The starting design is a 64-residue minibinder with four helices, set against a peptidyl-prolyl cis-trans isomerase from flowering plants (Mesangiospermae).

Target: MPSSSSRSGAGGDKVKASHILIKHQESRRKFSWKDPEGRVISNTTKEAAVSQLKSIREDIVSGKAKFQDIAATHSHCSSAKRGGDLGSFGKGQMQKPFEEATFALKVGEISDIVETESGVHIILRTA

Starting design: QDPEIIEEMVRLLRSKGIKDAEIEALLREDVEEAGRLYERVKSLGDPRALEALEQLMARLDVAQ

Predicted structure:
């Protein structure tokens, strides 16, 4: 009978993740370090953002590009300055589709396209 | 959201002379004002201030 108590370490589930975010004309926040006037973002359809991010995901999964390098150059999120790293977070902190996708990943796994009010993401779980 | 991290970043920005109205405009999704704030913080030449702003902006993009 395993006696590992259900109460150990229960500071709750925490994950570490990095992401690449492509914003589009429907994004809640159109400011980006990469597009400070929001002009490109405001003229990008969601479908175009998804298409760009699918191409990025394929390059990473096939080994043609590194996640962190693409994040630094293409992500609209300011975490681009740290290769997309968002650090550690638990449940209740992130937008729900982002949280659910991240907690469903194995460490080292990259998500499918995840849509939130902020834009479209791919997520790499790092811990 | 991440109230401890957000509050710490806001406190650091205030300590560098960023006005509450500038921070409020960032939180309200005012793109023009956010862009001006980003350029102003870059011009301070203070890497801790720039990092704090960038962390705050990253959290705003993913926090509920």
């Amino acid at each position: 009978m395993p006696s590992s108590s259900s109460r150990s370490g229960a500071g709750g589930d925490k994950v570490k993740a990095s992401h690449i975010l492509i914003k589009h004309q429907e994004s809640r926040r159109k400011f980006s370090w990469k597009d400070p006037e929001g002009r490109v973002i405001s003229n990008t359809t969601k479908e175009a953002a998804v298409s760009q991010l699918k191409s990025i995901r394929e390059d990473i999964v096939s080994g043609k590009a590194k996640f962190q390098d693409i994040a630094a150059t293409h992500s609209h999120c300011s975490s681009a300055k740290r290769g997309g790293d968002l650090g550690s977070f638990g449940k209740g902190q992130m937008q729900k589709p982002f949280e659910e996708a991240t907690f469903a990943l194995k460490v080292g796994e990259i998500s499918d396209i995840v849509e939130t009010e902020s834009g479209v993401h791919i997520i790499l779980r790092t811990a | 959201q991440d109230p401890e991290i957000i509050e710490e970043m806001v406190r650091l920005l205030r300590s560098k002379g960023i006005k509450d109205a500038e921070i409020e405009a960032l939180l309200r999704e005012d793109v023009e004002e956010a862009g001006r704030l980003y350029e102003r913080v870059k011009s301070l030449g203070d890497p801790r201030a720039l990092e704090a702003l960038e962390q705050l902006m990253a959290r705003l993009d993913v926090a509920q």

Every structure and binding outcome here comes from prediction, and none has been measured.

The binder's fourth helix runs past target S78, S79 and K81. Near its end, binder D61 forms a salt bridge with target K23, and binder V62 nestles among target L86, M94 and F98. The tail hydrogen-bonds to target Q93 and Q95, while the second and third helices meet the target stretch from R28 to E37. Each variant is built from and compared with the reference, the best design so far, initially the starting design. Changed positions always belong to the binder.

## Variant 1

The changes are E to D at position 29, A to L at 34, E to M at 51 and A to Y at 58. The glutamates pair with target R28 and R82, and the alanines touch target F31, S78 and S79. The variant ranks far lower. Binder D29 switches its salt bridge to target R29, binder M51 makes no lasting contact, and binder Y58 reaches target C77 and L86. Tyrosine may be too large for the close approach that alanine allows.

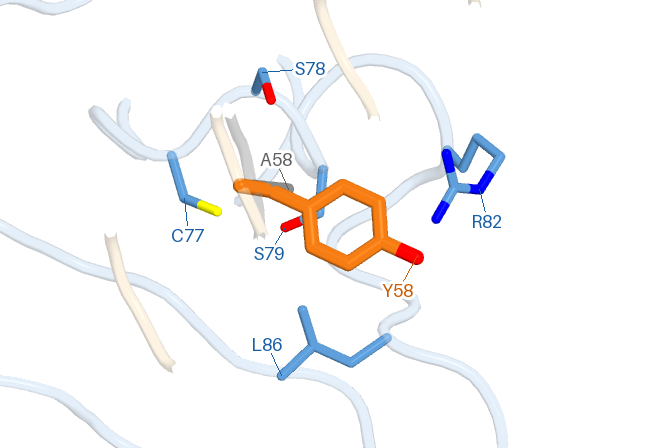
A to Y at position 58, with the old side chain in gray, the new in orange, and target residues including C77, S78 and L86 in blue. These views use one predicted model apiece and draw its polar contacts as dashes; the discussion ignores those that don't recur across predictions.

## Variant 2

This variant changes D to T at position 2, V to M at 31, R to L at 59 and L to Q at 60. On the target, the originals contact Q93; K30, F31 and E37; the L86 backbone; and R29, respectively. It is predicted to bind much more weakly. Binder T2 and L59 lose their hydrogen bonds, and binder M31 leaves target E37. The losses may add up, but none is isolated.

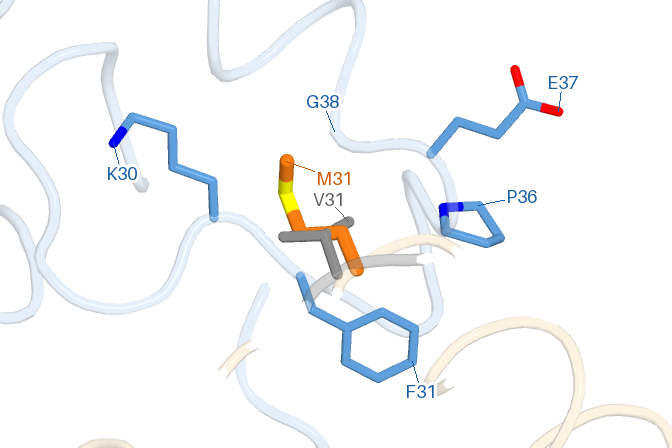
V to M at position 31, beside target K30, F31 and E37.

## Variant 3

Here the changes are R to Y at position 59, A to S at 63 and Q to I at 64, replacing residues that hydrogen-bond to target L86, Q95 and Q93. The result is inferior by the score. Binder I64 keeps its backbone bond, but binder Y59 and S63 lose their predecessors' bonds, suggesting a looser tail.

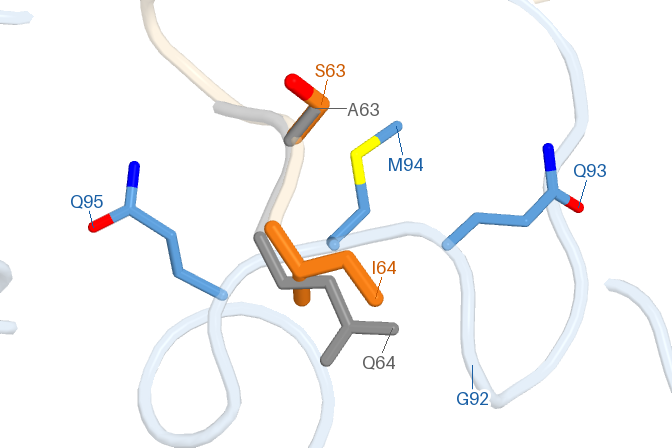
Q to I at position 64 and A to S at 63, with target Q93, M94 and Q95.

## Variant 4

V to Y at position 31 joins R to S at 59 and L to D at 60, at sites touching target K30, F31, E37, L86 and R29. Predicted binding is far worse. Binder D60 gains a salt bridge with target R29, while binder S59 disengages and binder A58 leaves target S79. The added charge pair apparently cannot offset the other disturbances.

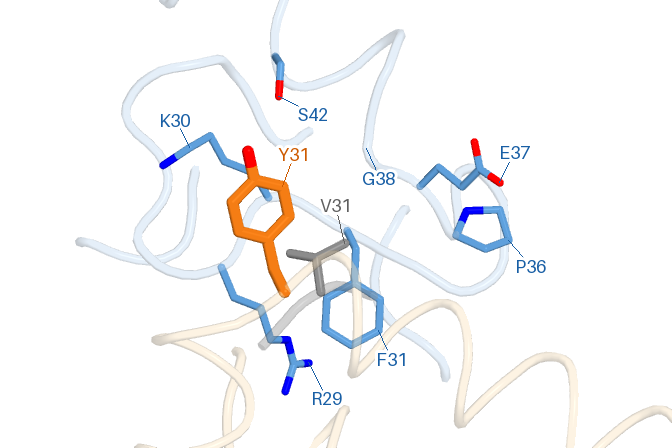
V to Y at position 31, among target K30, F31, P36 and E37.

## Variant 5

The changes are E to Q at position 54, R to I at 59 and V to Y at 62. The glutamate pairs with target K81, the arginine bonds to target L86, and the valine fills the hydrophobic pocket beside it. The variant ranks far lower, and its placement on the target is uncertain. Tyrosine may overfill the pocket.

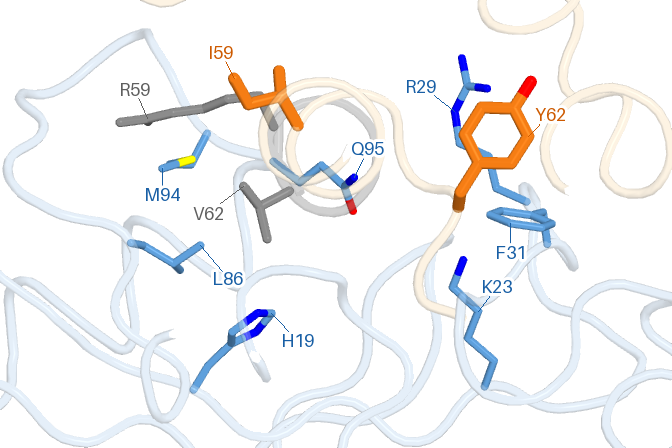
V to Y at position 62 and R to I at 59, overlaid on the reference pose near target L86, M94 and Q95.

## Variant 6

This variant combines A to P at position 34, G to Y at 35, R to G at 59 and V to E at 62. The first two sites lie by target F31, and the others contact target L86. Much weaker binding is predicted, with no reliable arrangement of the complex. Proline and glycine may destabilize their helices, and burying glutamate is probably costly.

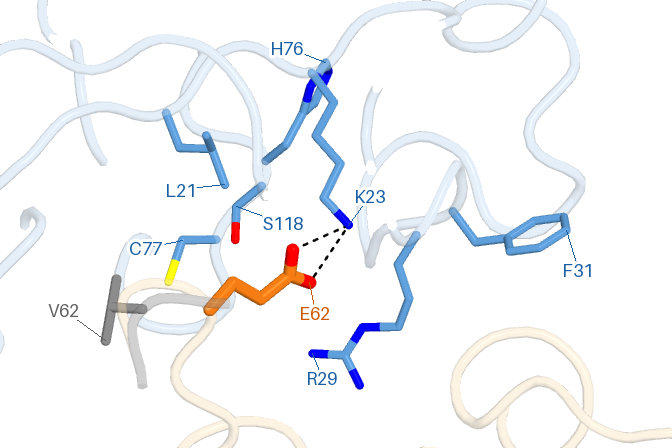
V to E at position 62, with target L21, K23 and C77.

## Variant 7

Aromatic rings enter through L to Y at position 27, A to Y at 58 and L to F at 60. Both leucines contact target R29, and the alanine rests against target S78 and S79. The variant is far inferior by the score and cannot be placed with confidence. Crowding at position 58 would be consistent with variant 1.

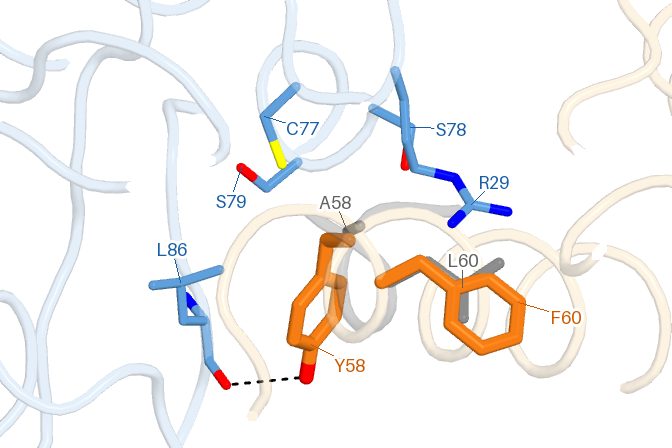
A to Y at position 58 and L to F at 60, with target R29, S78 and S79.

## Variant 8

The changes are V to P at position 31, E to T at 54 and V to A at 62, whose original partners include target F31, K81 and F98, respectively. The variant is predicted to bind far worse. Its contacts are unresolved, though alanine plausibly underfills the valine's pocket.

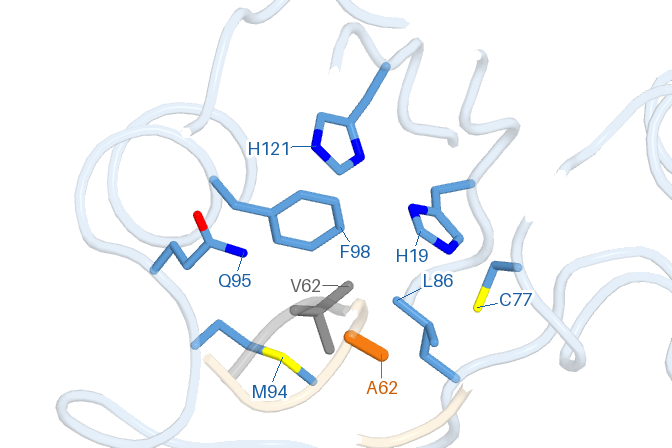
V to A at position 62, with target L86, M94 and F98.

## Variant 9

E to L at position 54 and D to Y at 61 replace the salt-bridge partners of target K81 and K23, while V to I at 62 alters the pocket residue. The design ranks far lower, without a dependable docking position. A bulky, neutral ring may be a poor substitute for the short acid beside target K23.

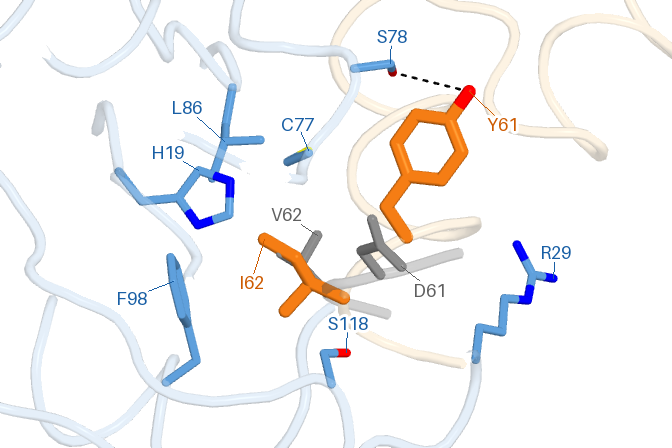
V to I at position 62 and D to Y at 61, with target L86, F98 and S118.

## Variant 10

This variant changes L to G at position 26, L to M at 27, A to L at 34 and D to L at 61. The original leucines make backbone bonds to target R29, the alanine touches target F31, and the aspartate pairs with target K23. Predicted binding is much weaker, and no clear pose emerges. Losing the aspartate is again a possible cause, as is glycine loosening the second helix.

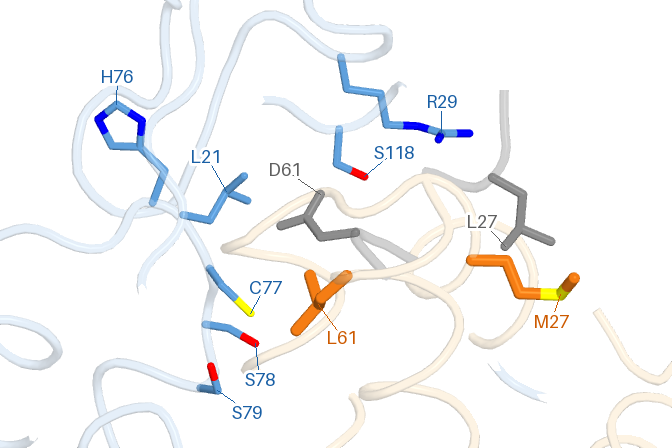
D to L at position 61 and L to M at 27, with target L21, R29 and S118.

## Variant 11

The changes are E to Y at position 29, V to W at 31, E to Q at 51 and V to H at 62. The glutamates pair with target R28 and R82, and the valines meet target F31 and the pocket. By the score, the variant is far inferior. Its geometry is uncertain, but a polar histidine ring may suit the pocket poorly.

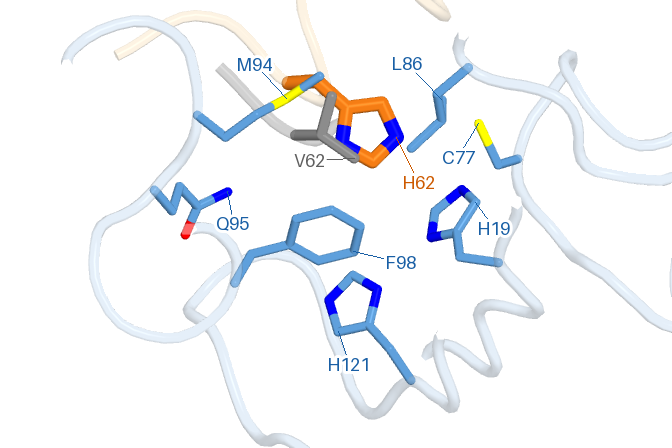
V to H at position 62, with target H19, L86, M94 and F98.

## Variant 12

G to V at position 35 accompanies A to S at 58 and Q to M at 64. The glycine grazes target F31 and P36, the alanine meets target S78 and S79, and the glutamine's backbone bonds to target Q93. The variant ranks lower. Binder V35 rests on target P36, binder S58 retains only target S78, and binder M64 bonds to target R28 and Q95 instead. Backbone bonds from the binder's second helix and D61 disappear, suggesting a shifted fit.

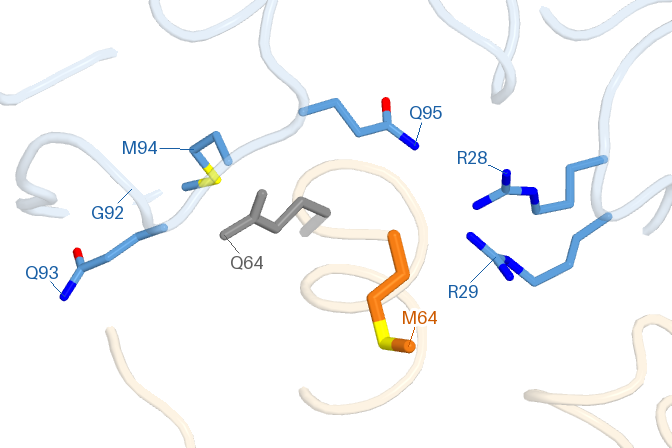
Q to M at position 64, with target R28, Q93 and Q95.

## Variant 13

Here the changes are L to E at position 27, A to E at 34, E to Q at 54 and A to P at 58, at sites contacting target R29, F31, K81 and S79, respectively. The design is predicted to bind far worse and has no trustworthy placement. Proline may distort the fourth helix, which positions binder D61 and V62.

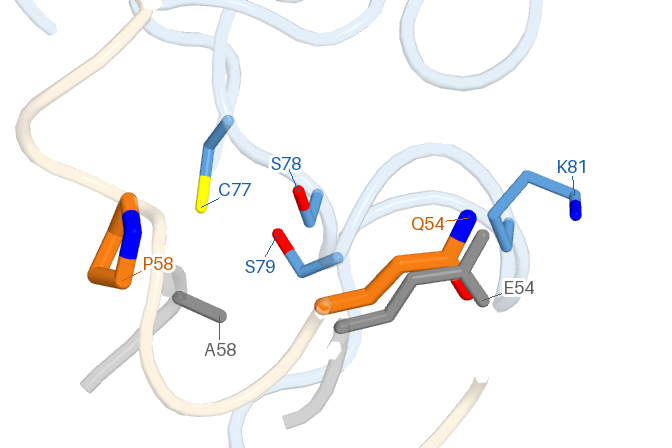
E to Q at position 54 and A to P at 58, overlaid on the reference pose beside target S78, S79 and K81.

## Variant 14

This variant carries E to D at position 29, A to L at 34, E to K at 54 and L to K at 60. The originals touch target R28, F31, K81 and R29, respectively. It ranks far lower, and its orientation is unresolved. The new lysines may be repelled by target K81 and R29.

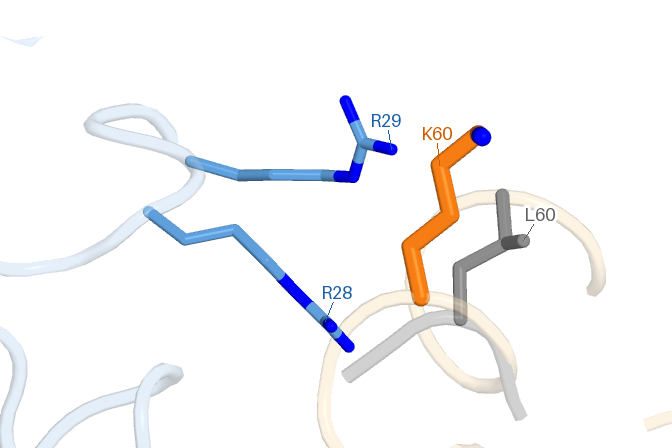
L to K at position 60, with target R28 and R29.

## Variant 15

The changes are L to H at position 27, E to H at 54 and Q to R at 55. The leucine's backbone bonds to target R29, the glutamate touches target S78 and pairs with K81, and the glutamine has no stable partner. The variant is predicted to bind more tightly and becomes the reference, carrying all three changes forward.

Binder H54 lies against target S78 and K81 without a salt bridge, and binder R55 meets target R82 despite their like charges. Binder H27 disengages, and binder L26 and R59 lose hydrogen bonds. Packing along the fourth helix may compensate, but the contacts do not clearly explain the gain.

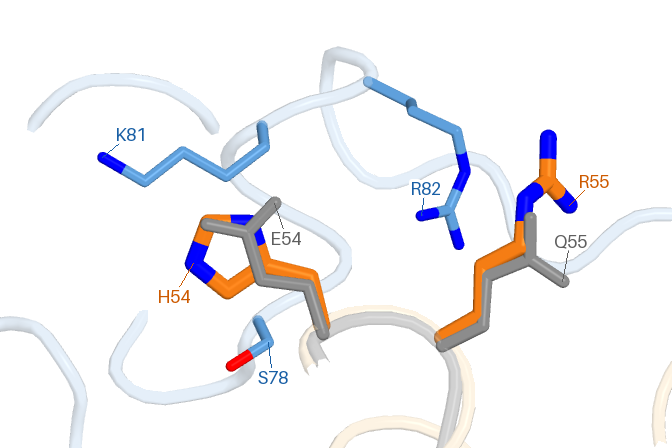
E to H at position 54 and Q to R at 55, facing target S78, K81 and R82.

## Variant 16

This variant changes V to P at position 31, V to I at 41, H to D at 54 and V to A at 62. Position 41 has no regular target contact; the others meet target K30, F31 and E37; S78 and K81; and the pocket. It is far inferior by the score. Binder D54 restores the salt bridge to target K81, but binder P31 touches only target F31, and binder A62 no longer reaches target F98. As in variant 8, the proline or an underfilled pocket could be responsible.

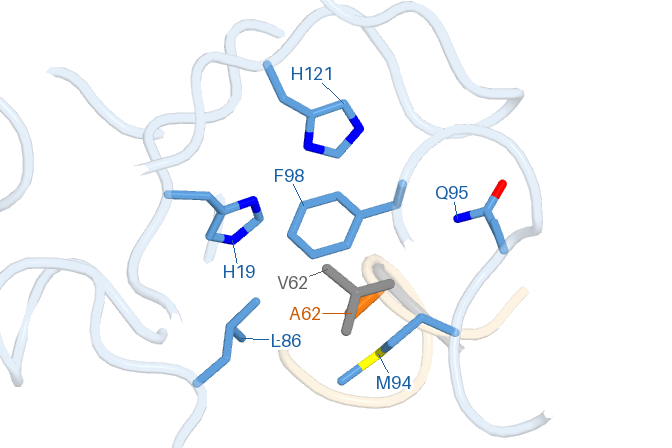
V to A at position 62, with target L86, M94, Q95 and F98.

## Variant 17

The changes are M to N at position 9, H to F at 27 and V to S at 31. Of the originals, only the valine steadily touches the target, at K30, F31 and E37. The variant ranks about the same, so the reference stands. Binder S31 hydrogen-bonds to the target K30 backbone, while binder F27 only brushes target R29. The new bond may balance the lost valine packing.

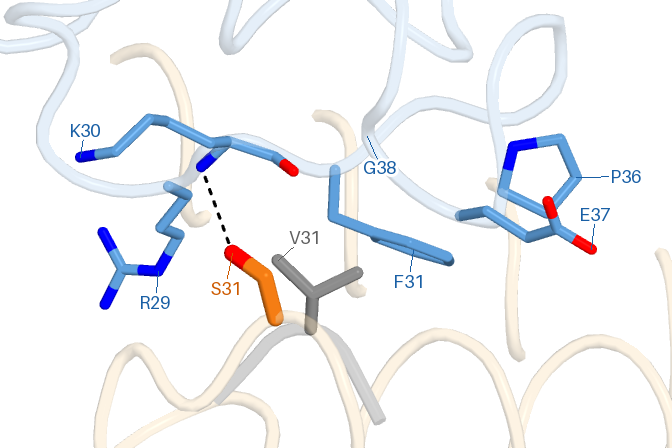
V to S at position 31, beside target K30, F31 and E37.

## Variant 18

H to F at position 27 and V to S at 31 return, with E to R at 8 and E to G at 29. In the reference, binder E29 touches target R28 and binder V31 meets target K30, F31 and E37, while the other two lack steady partners. The variant is predicted to bind better, and all four changes are kept.

Binder S31 again bonds to target K30, the backbones of binder L26 and F27 bond to target R29, and binder G35 gains a backbone bond with target P36. Binder G29 makes only glancing contact, and binder R8 nothing lasting. Glycine's flexibility may let the neighboring helices settle against the target loop, although positions 8 and 9 also differ from variant 17.

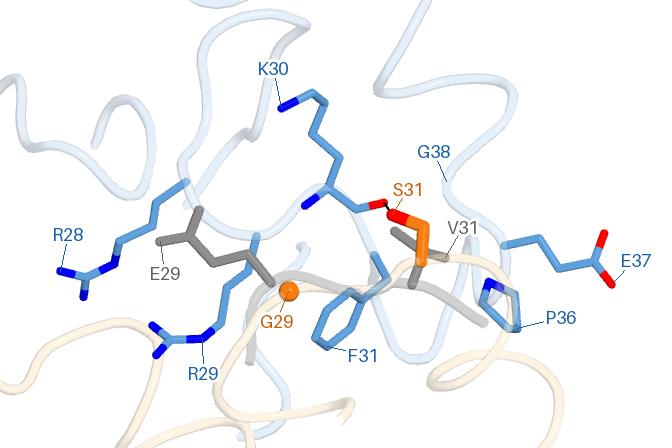
V to S at position 31 and E to G at 29, with target R28, R29, K30 and F31.

## What the predictions favor

Variant 18 is the best design overall, ranking far higher than the start, with a confidently predicted interface.

Final design: QDPEIIERMVRLLRSKGIKDAEIEALFRGDSEEAGRLYERVKSLGDPRALEALHRLMARLDVAQ

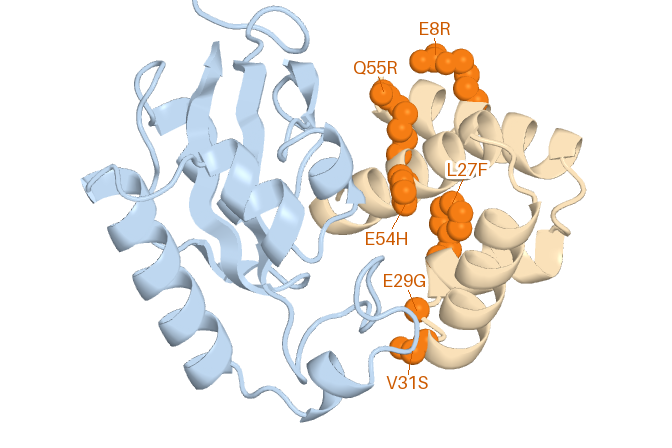
The final complex, with the target in pale blue, the binder in pale orange and side chains that differ from the start as orange spheres.

Because changes always come in groups, preferences at single positions are inferences. The predictions favor an intact fourth helix with a small alanine at 58 against target S78 and S79, aspartate at 61 beside target K23, and valine at 62 against target L86 and M94. They also favor retaining binder R59 and L60, and a tail whose backbone bonds to target Q93 and Q95. Histidine at 54 with arginine at 55 is compatible with this surface, where a salt bridge to target K81 appears dispensable.

Along the target loop from R29 to P36, the favored combination is small binder residues (G29, S31, A34 and G35) and hydrogen bonds involving the backbone, with binder L26, Y38 and M57 covering target F31 and W33. The predictions argue against bulky residues at 31, 34 or 58, proline in the contacting helices, loss of the acid at 61, and smaller, larger or charged replacements for valine at 62.